# The Roadblock/LAMTOR2 surface: a helix, a strand and the loops between them

Q: What surface does the binder cover?

A: The target is a Roadblock/LAMTOR2 domain-containing protein from Myxococcota. The binder, a minibinder of 86 residues, lies over two neighbouring features: a largely greasy helical face, and a strand with an open edge and charged residues along it. The structures and the outcomes here are all computed; nobody has measured binding.

Target sequence: MFAETLKKVCDNVDGGLGAIVMGLDGIAVETYTRQADRVDINTVAMEFSFILSQVRKASDTLKIGAFEELTVKAERLVLCARMLSPQYFLAVALAPEGNFGKCRYLMRLATPALTAQL

Starting binder sequence: ASEDEKIARLARTIVDALADLLRDARRDGADDEDDDDKWLEADFRVRIKNPDDDPTWLDIDVRMRAPDDDDDDGALDVFMSARRRA

A model of the two together, with the target as the first chain:
């Protein structure tokens, strides 16, 4: 179920390189890699898990609201991340010219199915 | 604390975390990287207030890059803004 959903999101966005469901503790639940020579999605997601954890904690502590999404664009990669729960997130890596707008949309649509299995 | 003060504190947390990431990436990509290739742009979205009512988001945009010259190692050019959206 996780794997099928990850594949569907990653394959249906231009530039999709890989997708992962991971805990904020950096432990992967399920990984899909479309182009492993372009990205190590486990390592990338784990690095961002620390950032996501810090931002969620700060947002909660400051009572600003619920942290939902992060999009990071860098020279050779775009990473889209979306919180599934306080403890888990979905991340998709894209090529630099990838359609991150569609990616964020597809991730939002996939969230109920992923959240139901956590 | 005012909402503006809370947003500023969240933005600082974001800037600090991203700066650490960018500095680590510069060190790891030594051979083929030049200074112009070490940048990131990040967009954070926080859902403000009760999610059952009017959806309102706080968007925090951060842009960072290493200086063109490495005169001041570890220094970063940072631009940050925060906006509320309905």
């Amino acid at each position: 179920m996780f794997a099928e959903t990850l594949k569907k999101v990653c394959d249906n966005v231009d530039g999709g390189l890989g997708a992962i469901v991971m805990g904020l503790d950096g432990i992967a639940v399920e990984t899909y890699t479309r182009q492993a020579d372009r990205v190590d999605i486990n390592t990338v997601a784990m690095e961002f898990s620390f950032i996501l954890s810090q931002v969620r904690k700060a947002s909660d502590t400051l009572k600003i609201g619920a942290f939902e999404e992060l999009t990071v664009k860098a020279e050779r990669l775009v990473l889209c991340a979306r919180m599934l729960s306080p403890q888990y997130f979905l991340a998709v890596a894209l090529a630099p010219e990838g359609n991150f707008g569609k990616c964020r949309y597809l991730m939002r649509l996939a969230t109920p199915a992923l959240t139901a299995q956590l | 604390a005012s909402e503006d003060e809370k947003i500023a504190r969240l933005a600082r947390t974001i800037v600090d975390a991203l700066a650490d990431l960018l500095r680590d990436a510069r060190r790891d990509g030594a051979d083929d990287e030049d200074d112009d290739d070490k940048w990131l742009e990040a967009d954070f979205r926080v859902r403000i207030k009760n999610p059952d009512d009017d959806p309102t988001w706080l968007d925090i945009d951060v842009r960072m890059r290493a200086p063109d010259d490495d005169d001041d190692d570890g220094a970063l050019d940072v631009f940050m803004s925060a906006r509320r959206r309905a």

Q: How does the starting binder sit there?

A: Its first helix lays K6, R9, L10, T13, I14, A17 and L21 along the target's helices, from L62 and I64 to F48 and I51. Its first strand, residues 39 to 48, pairs backbone to backbone with the target strand from A66 to K73. Binder F44 reaches the target's V55, F67 and L70. Binder E41, D43 and R47 form salt bridges with the target's K73, R104 and E68. This is the first working design.

## The first strand and the loop before it

Q: Tell me plainly whether R9W, E41F, F44I and I48V together are predicted to help or harm binding.

A: They harm it, by a plain margin, so the working design stays. R9 touches the target's L62, E41 pairs with K73, F44 fills the greasy spot by V55, F67 and L70, and I48 grazes I64 and G65. The variant's placement is too uncertain to read new contacts. One likely cost is E41's charge, which phenylalanine cannot replace beside K73.

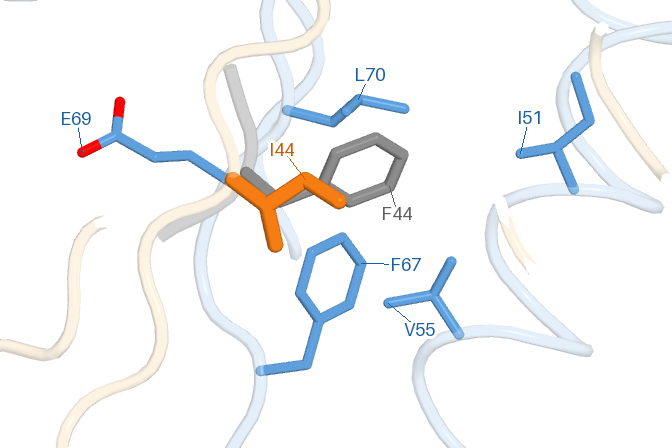
Close-up of F44I, old side chain gray and new one orange, with target residues I51, V55, F67, E69 and L70 in blue. Here and below, any dashes link polar atoms that lie close in one sampled model; only those that persist from model to model count as bonds in the text.

Q: What happens to predicted binding if we go with E41R, F44K, V46Y and R47L?

A: It gets much weaker, and the working design is kept. V46 lies against the target's I64 to F67, and R47 bridges to E68. No reliable pose emerges for the variant. E41R would put a positive charge near the target's K73, also positive, which probably hurts, but four substitutions share the blame.

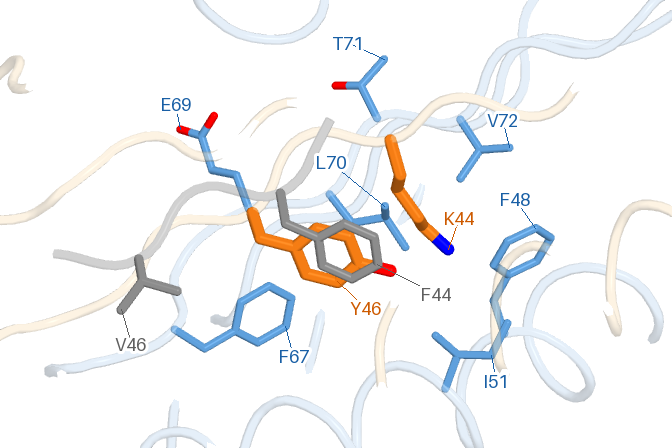
Close-up of V46Y and F44K, the variant laid onto the earlier design's pose, with target residues F48, I51, F67, E69, L70, T71 and V72.

Q: Does the variant with L40H and E41Q enhance predicted binding to the target?

A: No, it is predicted to reduce binding sharply; the working design is unchanged. L40 only skims the target's V72, K73 and A74, while E41 holds K73 through both backbone and charge. Glutamine is close to glutamate in size but neutral, so losing the salt bridge is a plausible cause. The model does not settle where the variant sits, and L40H may contribute.

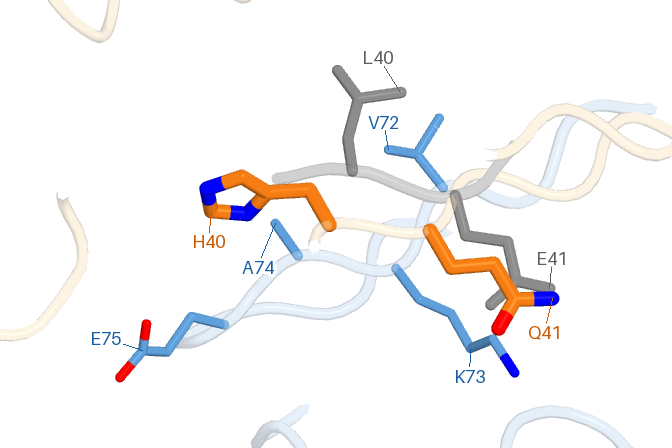
Close-up of E41Q and L40H, the variant laid onto the earlier design's pose, with target residues V72, K73, A74 and E75.

Q: If the binder carried E33D, D36S, D37T and R45Y, would its predicted binding get stronger?

A: No, it would be expected to weaken, plainly though not drastically, and the step is not carried forward. Removing the acids at 36 and 37 eases repulsion with the target's E75. But Y45 pairs with the target's T71 instead of E68 and E69, and the binder shifts: L21 leaves I51, and W39 leaves K73 and E75. That lost packing probably outweighs the relief.

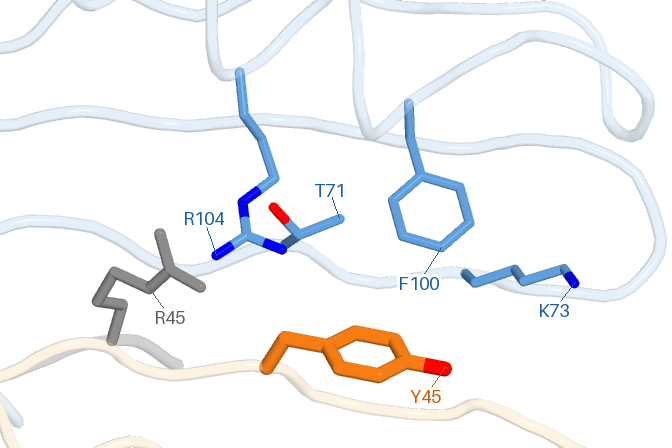
Close-up of R45Y, the old binder laid onto the new pose, with target residues T71, K73, F100 and R104.

Q: Is the variant with K38R and D43L predicted to bind the target worse?

A: No, better, by a plain margin, and it becomes the working design. R38 now grazes the target's E75, where K38 made no steady contact. L43 keeps D43's backbone pairing with the target's T71 but gives up its salt bridge with R104. The contacts do not really explain a gain, and the two substitutions are not separated.

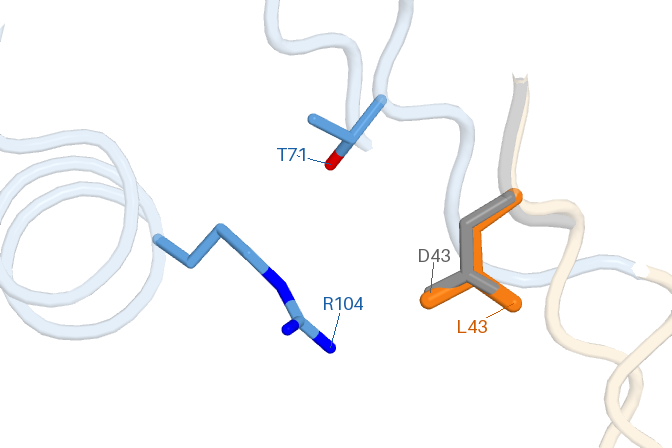
Close-up of D43L, with target residues T71 and R104.

## The first strand and the long helix

Q: Is the variant with F44N and L58V a stronger binder, by prediction?

A: No, it is predicted to be a far weaker one, so the working design stands. F44 now touches the target's I51, V55, F67 and L70, while L58 merely brushes I64. The variant cannot be placed with confidence. Polar asparagine suits that greasy pocket poorly, which is the likelier source of the loss, though L58V came with it.

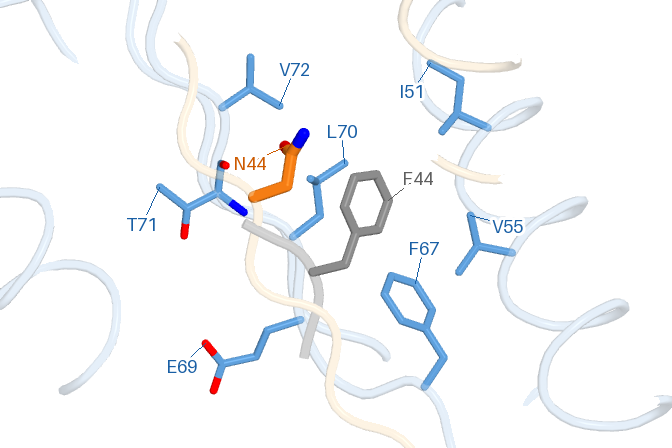
Close-up of F44N, the variant laid onto the earlier design's pose, with target residues I51, V55, F67, E69, L70, T71 and V72.

Q: Tell me plainly whether K6T with L21I is predicted to help or harm binding.

A: It harms binding badly, and the working design is retained. Yet T6 still meets the target's L62 and I64, I21 still meets F48 and I51, and binder E41 regains a salt bridge with K73. The visible loss is at binder L10, which drops away from the target's A58, S59 and I64. That may matter, but it hardly accounts for so large a fall.

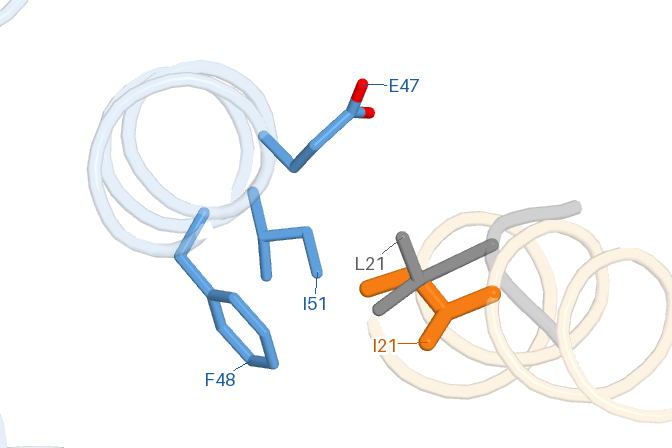
Close-up of L21I, with target residues E47, F48 and I51.

Q: What happens to predicted binding if we go with D37G, F44I, R45N and W57D?

A: It gets much weaker, and the step is dropped. The binder slides: I44 touches the target's L70 and V72 but leaves I51, V55 and F67, while N45 pairs with T71 rather than E68 and E69. D57 loses W57's hydrogen bond to E68. The lost greasy contacts probably cost a good deal, but the substitutions cannot be told apart.

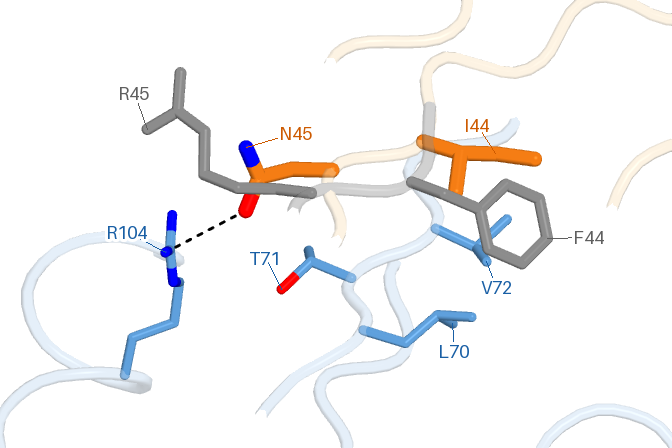
Close-up of R45N and F44I, the old binder laid onto the new pose, with target residues L70, T71, V72 and R104.

Q: Does the A17L variant enhance predicted binding to the target?

A: Yes, it is predicted to enhance it plainly, and it becomes the working design. A17 touches only the target's I51; L17 reaches F50, I51 and Q54. Leucine is larger and greasier than alanine, so it probably fills space on this helical face better. As the only substitution, it earns the credit.

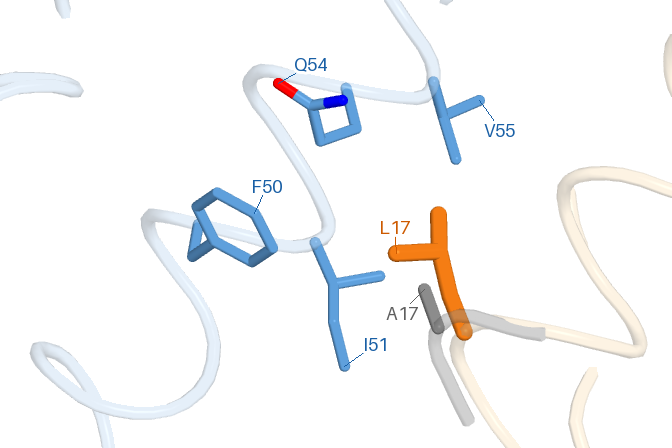
Close-up of A17L, with target residues F50, I51, Q54 and V55.

Q: If the binder carried R45N and K49R, would its predicted binding get stronger?

A: No, it would be expected to weaken greatly, so the working design stays put. R45 pairs by backbone with the target's E68 and E69, though its charge also lies near R104, another positive residue. K49 just grazes I64. With no dependable pose, the new contacts are unknown; losing a positive charge near two acids is one possible reason.

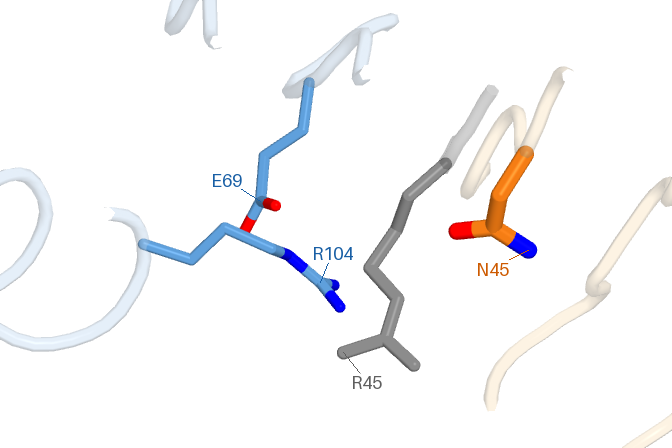
Close-up of R45N, the variant laid onto the earlier design's pose, with target residues E69 and R104.

Q: Is the variant with D34P and F44I predicted to bind the target worse?

A: No, about equally, and the working design is not replaced. Position 34 makes no steady contact before or after. I44 keeps the target's F67 and L70 but loses I51 and V55, and binder L17 loses F50. Isoleucine is smaller than phenylalanine but still greasy, which may be why the pocket tolerates it here.

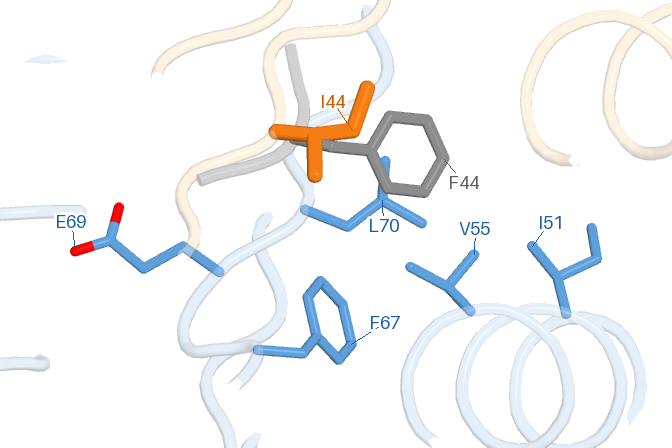
Close-up of F44I, with target residues I51, V55, F67, E69 and L70.

Q: Is the V46L variant a stronger binder, by prediction?

A: No, it is expected to bind about as well, and V46 stays in the working design. V46 touches the target's I64, G65, A66 and F67; L46 keeps only A66 and F67. Both side chains are greasy, which probably preserves most of what the spot needs.

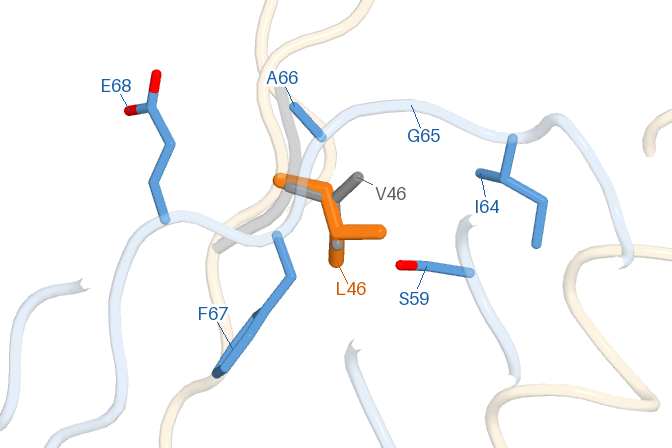
Close-up of V46L, with target residues S59, I64, G65, A66, F67 and E68.

Q: Tell me plainly whether R45N with I48V is predicted to help or harm binding.

A: It harms binding severely, and the step is not kept. N45 retains the backbone pairing with the target's E68 and E69 and rests against E69, while V48 sits more firmly on I64. Binder F44 loses I51. Those contacts explain little; the missing positive charge near E68 and E69 may count, although no salt bridge is modelled there.

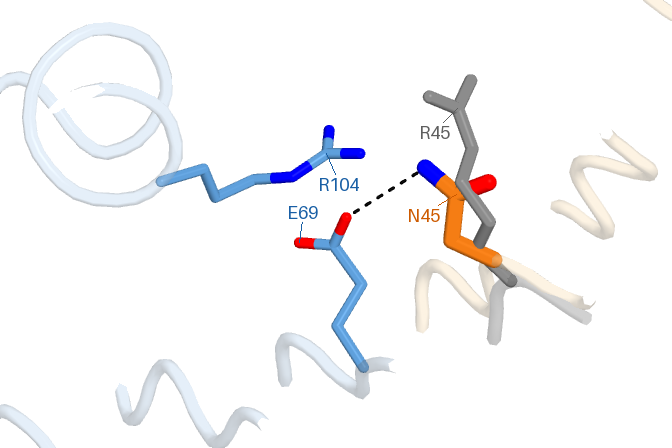
Close-up of R45N, with target residues E69 and R104.

## The helix, the strand and the loops

Q: What happens to predicted binding if we go with A11G and K49R?

A: Nothing really; it is expected to stay roughly unchanged, as does the working design. Position 11 has no steady target contact either way, and K49's light touch on the target's I64 disappears. With so little contact at stake, a flat result is unsurprising. It also makes K49R a less likely culprit in the earlier step with R45N.

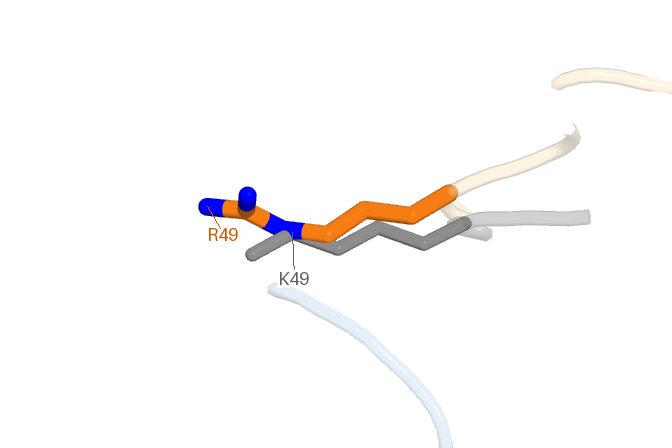
Close-up of K49R, with no target residue close enough to be drawn.

Q: Does the variant with K6D, D37R, E41L and F44Y enhance predicted binding?

A: No, it is predicted to reduce it heavily, leaving the working design in place. K6 lies on the target's L62 and I64, D37 skims E75 and R76, E41 pairs with K73, and F44 fills its greasy pocket. The new pose is unreliable. Tyrosine's polar hydroxyl may sit badly in that pocket, but nothing isolates it.

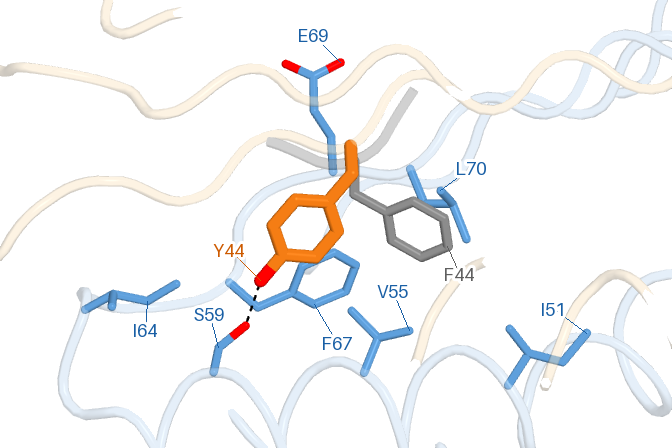
Close-up of F44Y, with target residues I51, V55, S59, I64, F67, E69 and L70.

Q: If the binder carried D28R, D36L, D37G and A75R, would its predicted binding get stronger?

A: Yes, plainly stronger by prediction, and this becomes the working design. R28 gains a salt bridge with the target's E47. L36 replaces an acid near E75, lies against A74 and L77, and pairs by backbone with E75 and R76. G37 still grazes E75 and R76; R75 touches nothing steadily. Added greasy contact and removed repulsion at 36 probably help, but the credit is shared.

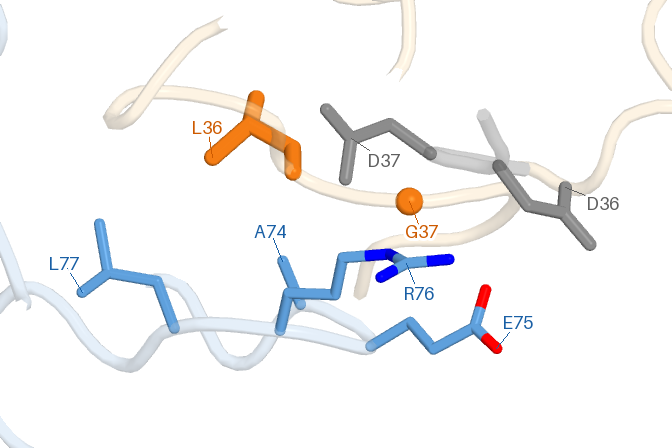
Close-up of D36L and D37G, the old binder laid onto the new pose, with target residues A74, E75, R76 and L77.

Q: Is the variant with E41P and N50T predicted to bind the target worse?

A: Yes, far worse, so it goes no further. P41 loses the backbone pairing with the target's K73, and the binder shifts, costing D35 its salt bridge with R76 and L17 its contact with F50. Proline lacks the backbone N–H that strands commonly use for pairing, a likely reason. N50 touches nothing steadily, before or after.

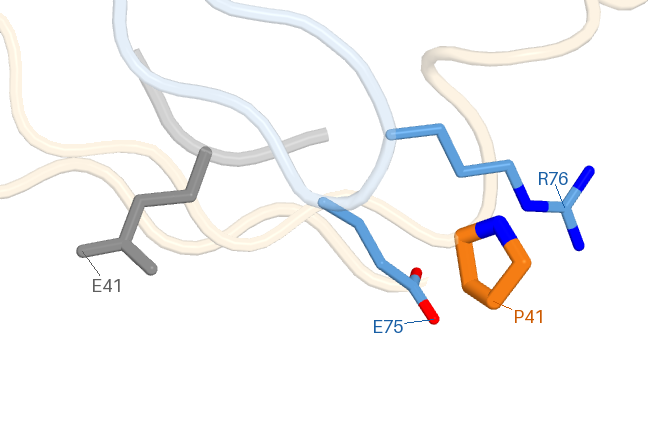
Close-up of E41P, the old binder laid onto the new pose, with target residues E75 and R76.

Q: Is the variant with E3Y, L10A, L17Y and E41K a stronger binder, by prediction?

A: No, it is predicted to be a much weaker one, and the working design holds. E3 brushes the target's I64, L10 rests on A58 and I64, L17 covers F50, I51 and Q54, and E41 pairs with K73. The variant's position is unresolved. Cutting L10 to alanine probably sacrifices greasy contact, but it is one change among four.

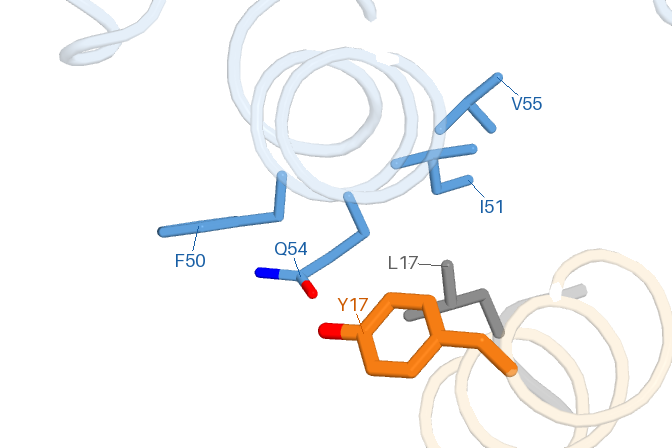
Close-up of L17Y, with target residues F50, I51, Q54 and V55.

Q: Tell me plainly whether I48V is predicted to help or harm binding.

A: Neither, really; predicted binding is about the same, and I48 remains. I48 rests on the target's I64, while V48 only grazes it. Valine is slightly smaller but just as greasy, so little is probably lost.

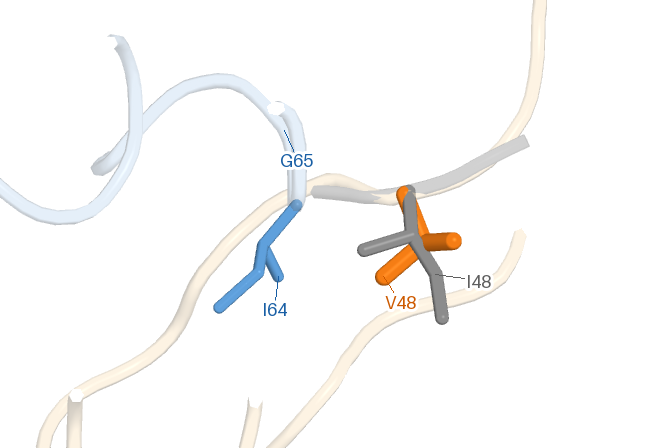
Close-up of I48V, with target residues I64 and G65.

Q: Which design comes out best?

A: The working design after the A17L step and the four-part loop and helix step. It carries A17L, D28R, D36L, D37G, K38R, D43L and A75R, and is predicted to bind far better than the start.

Best binder sequence: ASEDEKIARLARTIVDLLADLLRDARRRGADDEDDLGRWLEALFRVRIKNPDDDPTWLDIDVRMRAPDDDDDDGRLDVFMSARRRA

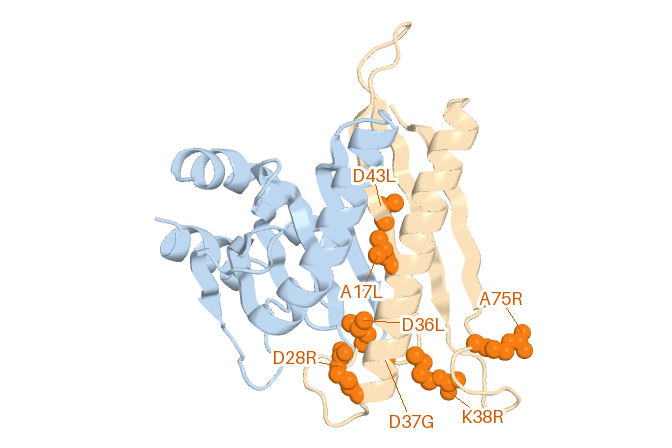
The whole final complex, target pale blue and binder pale orange, with the side chains that differ from the start as orange spheres.

## What this target wants from a binder

Q: What do the predictions favor on the helical face?

A: Greasy side chains of good size. Position 17 gives the clearest lesson: leucine beats alanine against the target's F50, I51 and Q54. Binder L10, I14 and L21 continue that greasy line. Changes at 10 and 21 accompany large losses, but never alone. An arginine at 28 can meet the target's E47, though its own value is untested.

Q: And along the strand?

A: Position 44 favors a greasy side chain. Phenylalanine is the safe choice and isoleucine can pass, while lysine, asparagine and tyrosine appear only in variants that fare far worse. Positions 46 and 48 accept a swap between similar greasy residues. Position 41 favors glutamate beside the target's K73: all six replacements come with losses, though always in company. Arginine at 45 also looks worth keeping. Asparagine there accompanies a large loss three times, and its partners K49R and I48V look harmless elsewhere, but the contacts do not say why. At 43, leucine is acceptable despite the lost salt bridge.

Q: And in the loop?

A: Near the target's A74, E75 and L77, the predictions favor leucine at 36 over another acid, with the caution that it was tested only in company. Avoid crowding acids around E75, putting polar groups in the greasy pocket, or breaking the strand pairing with proline.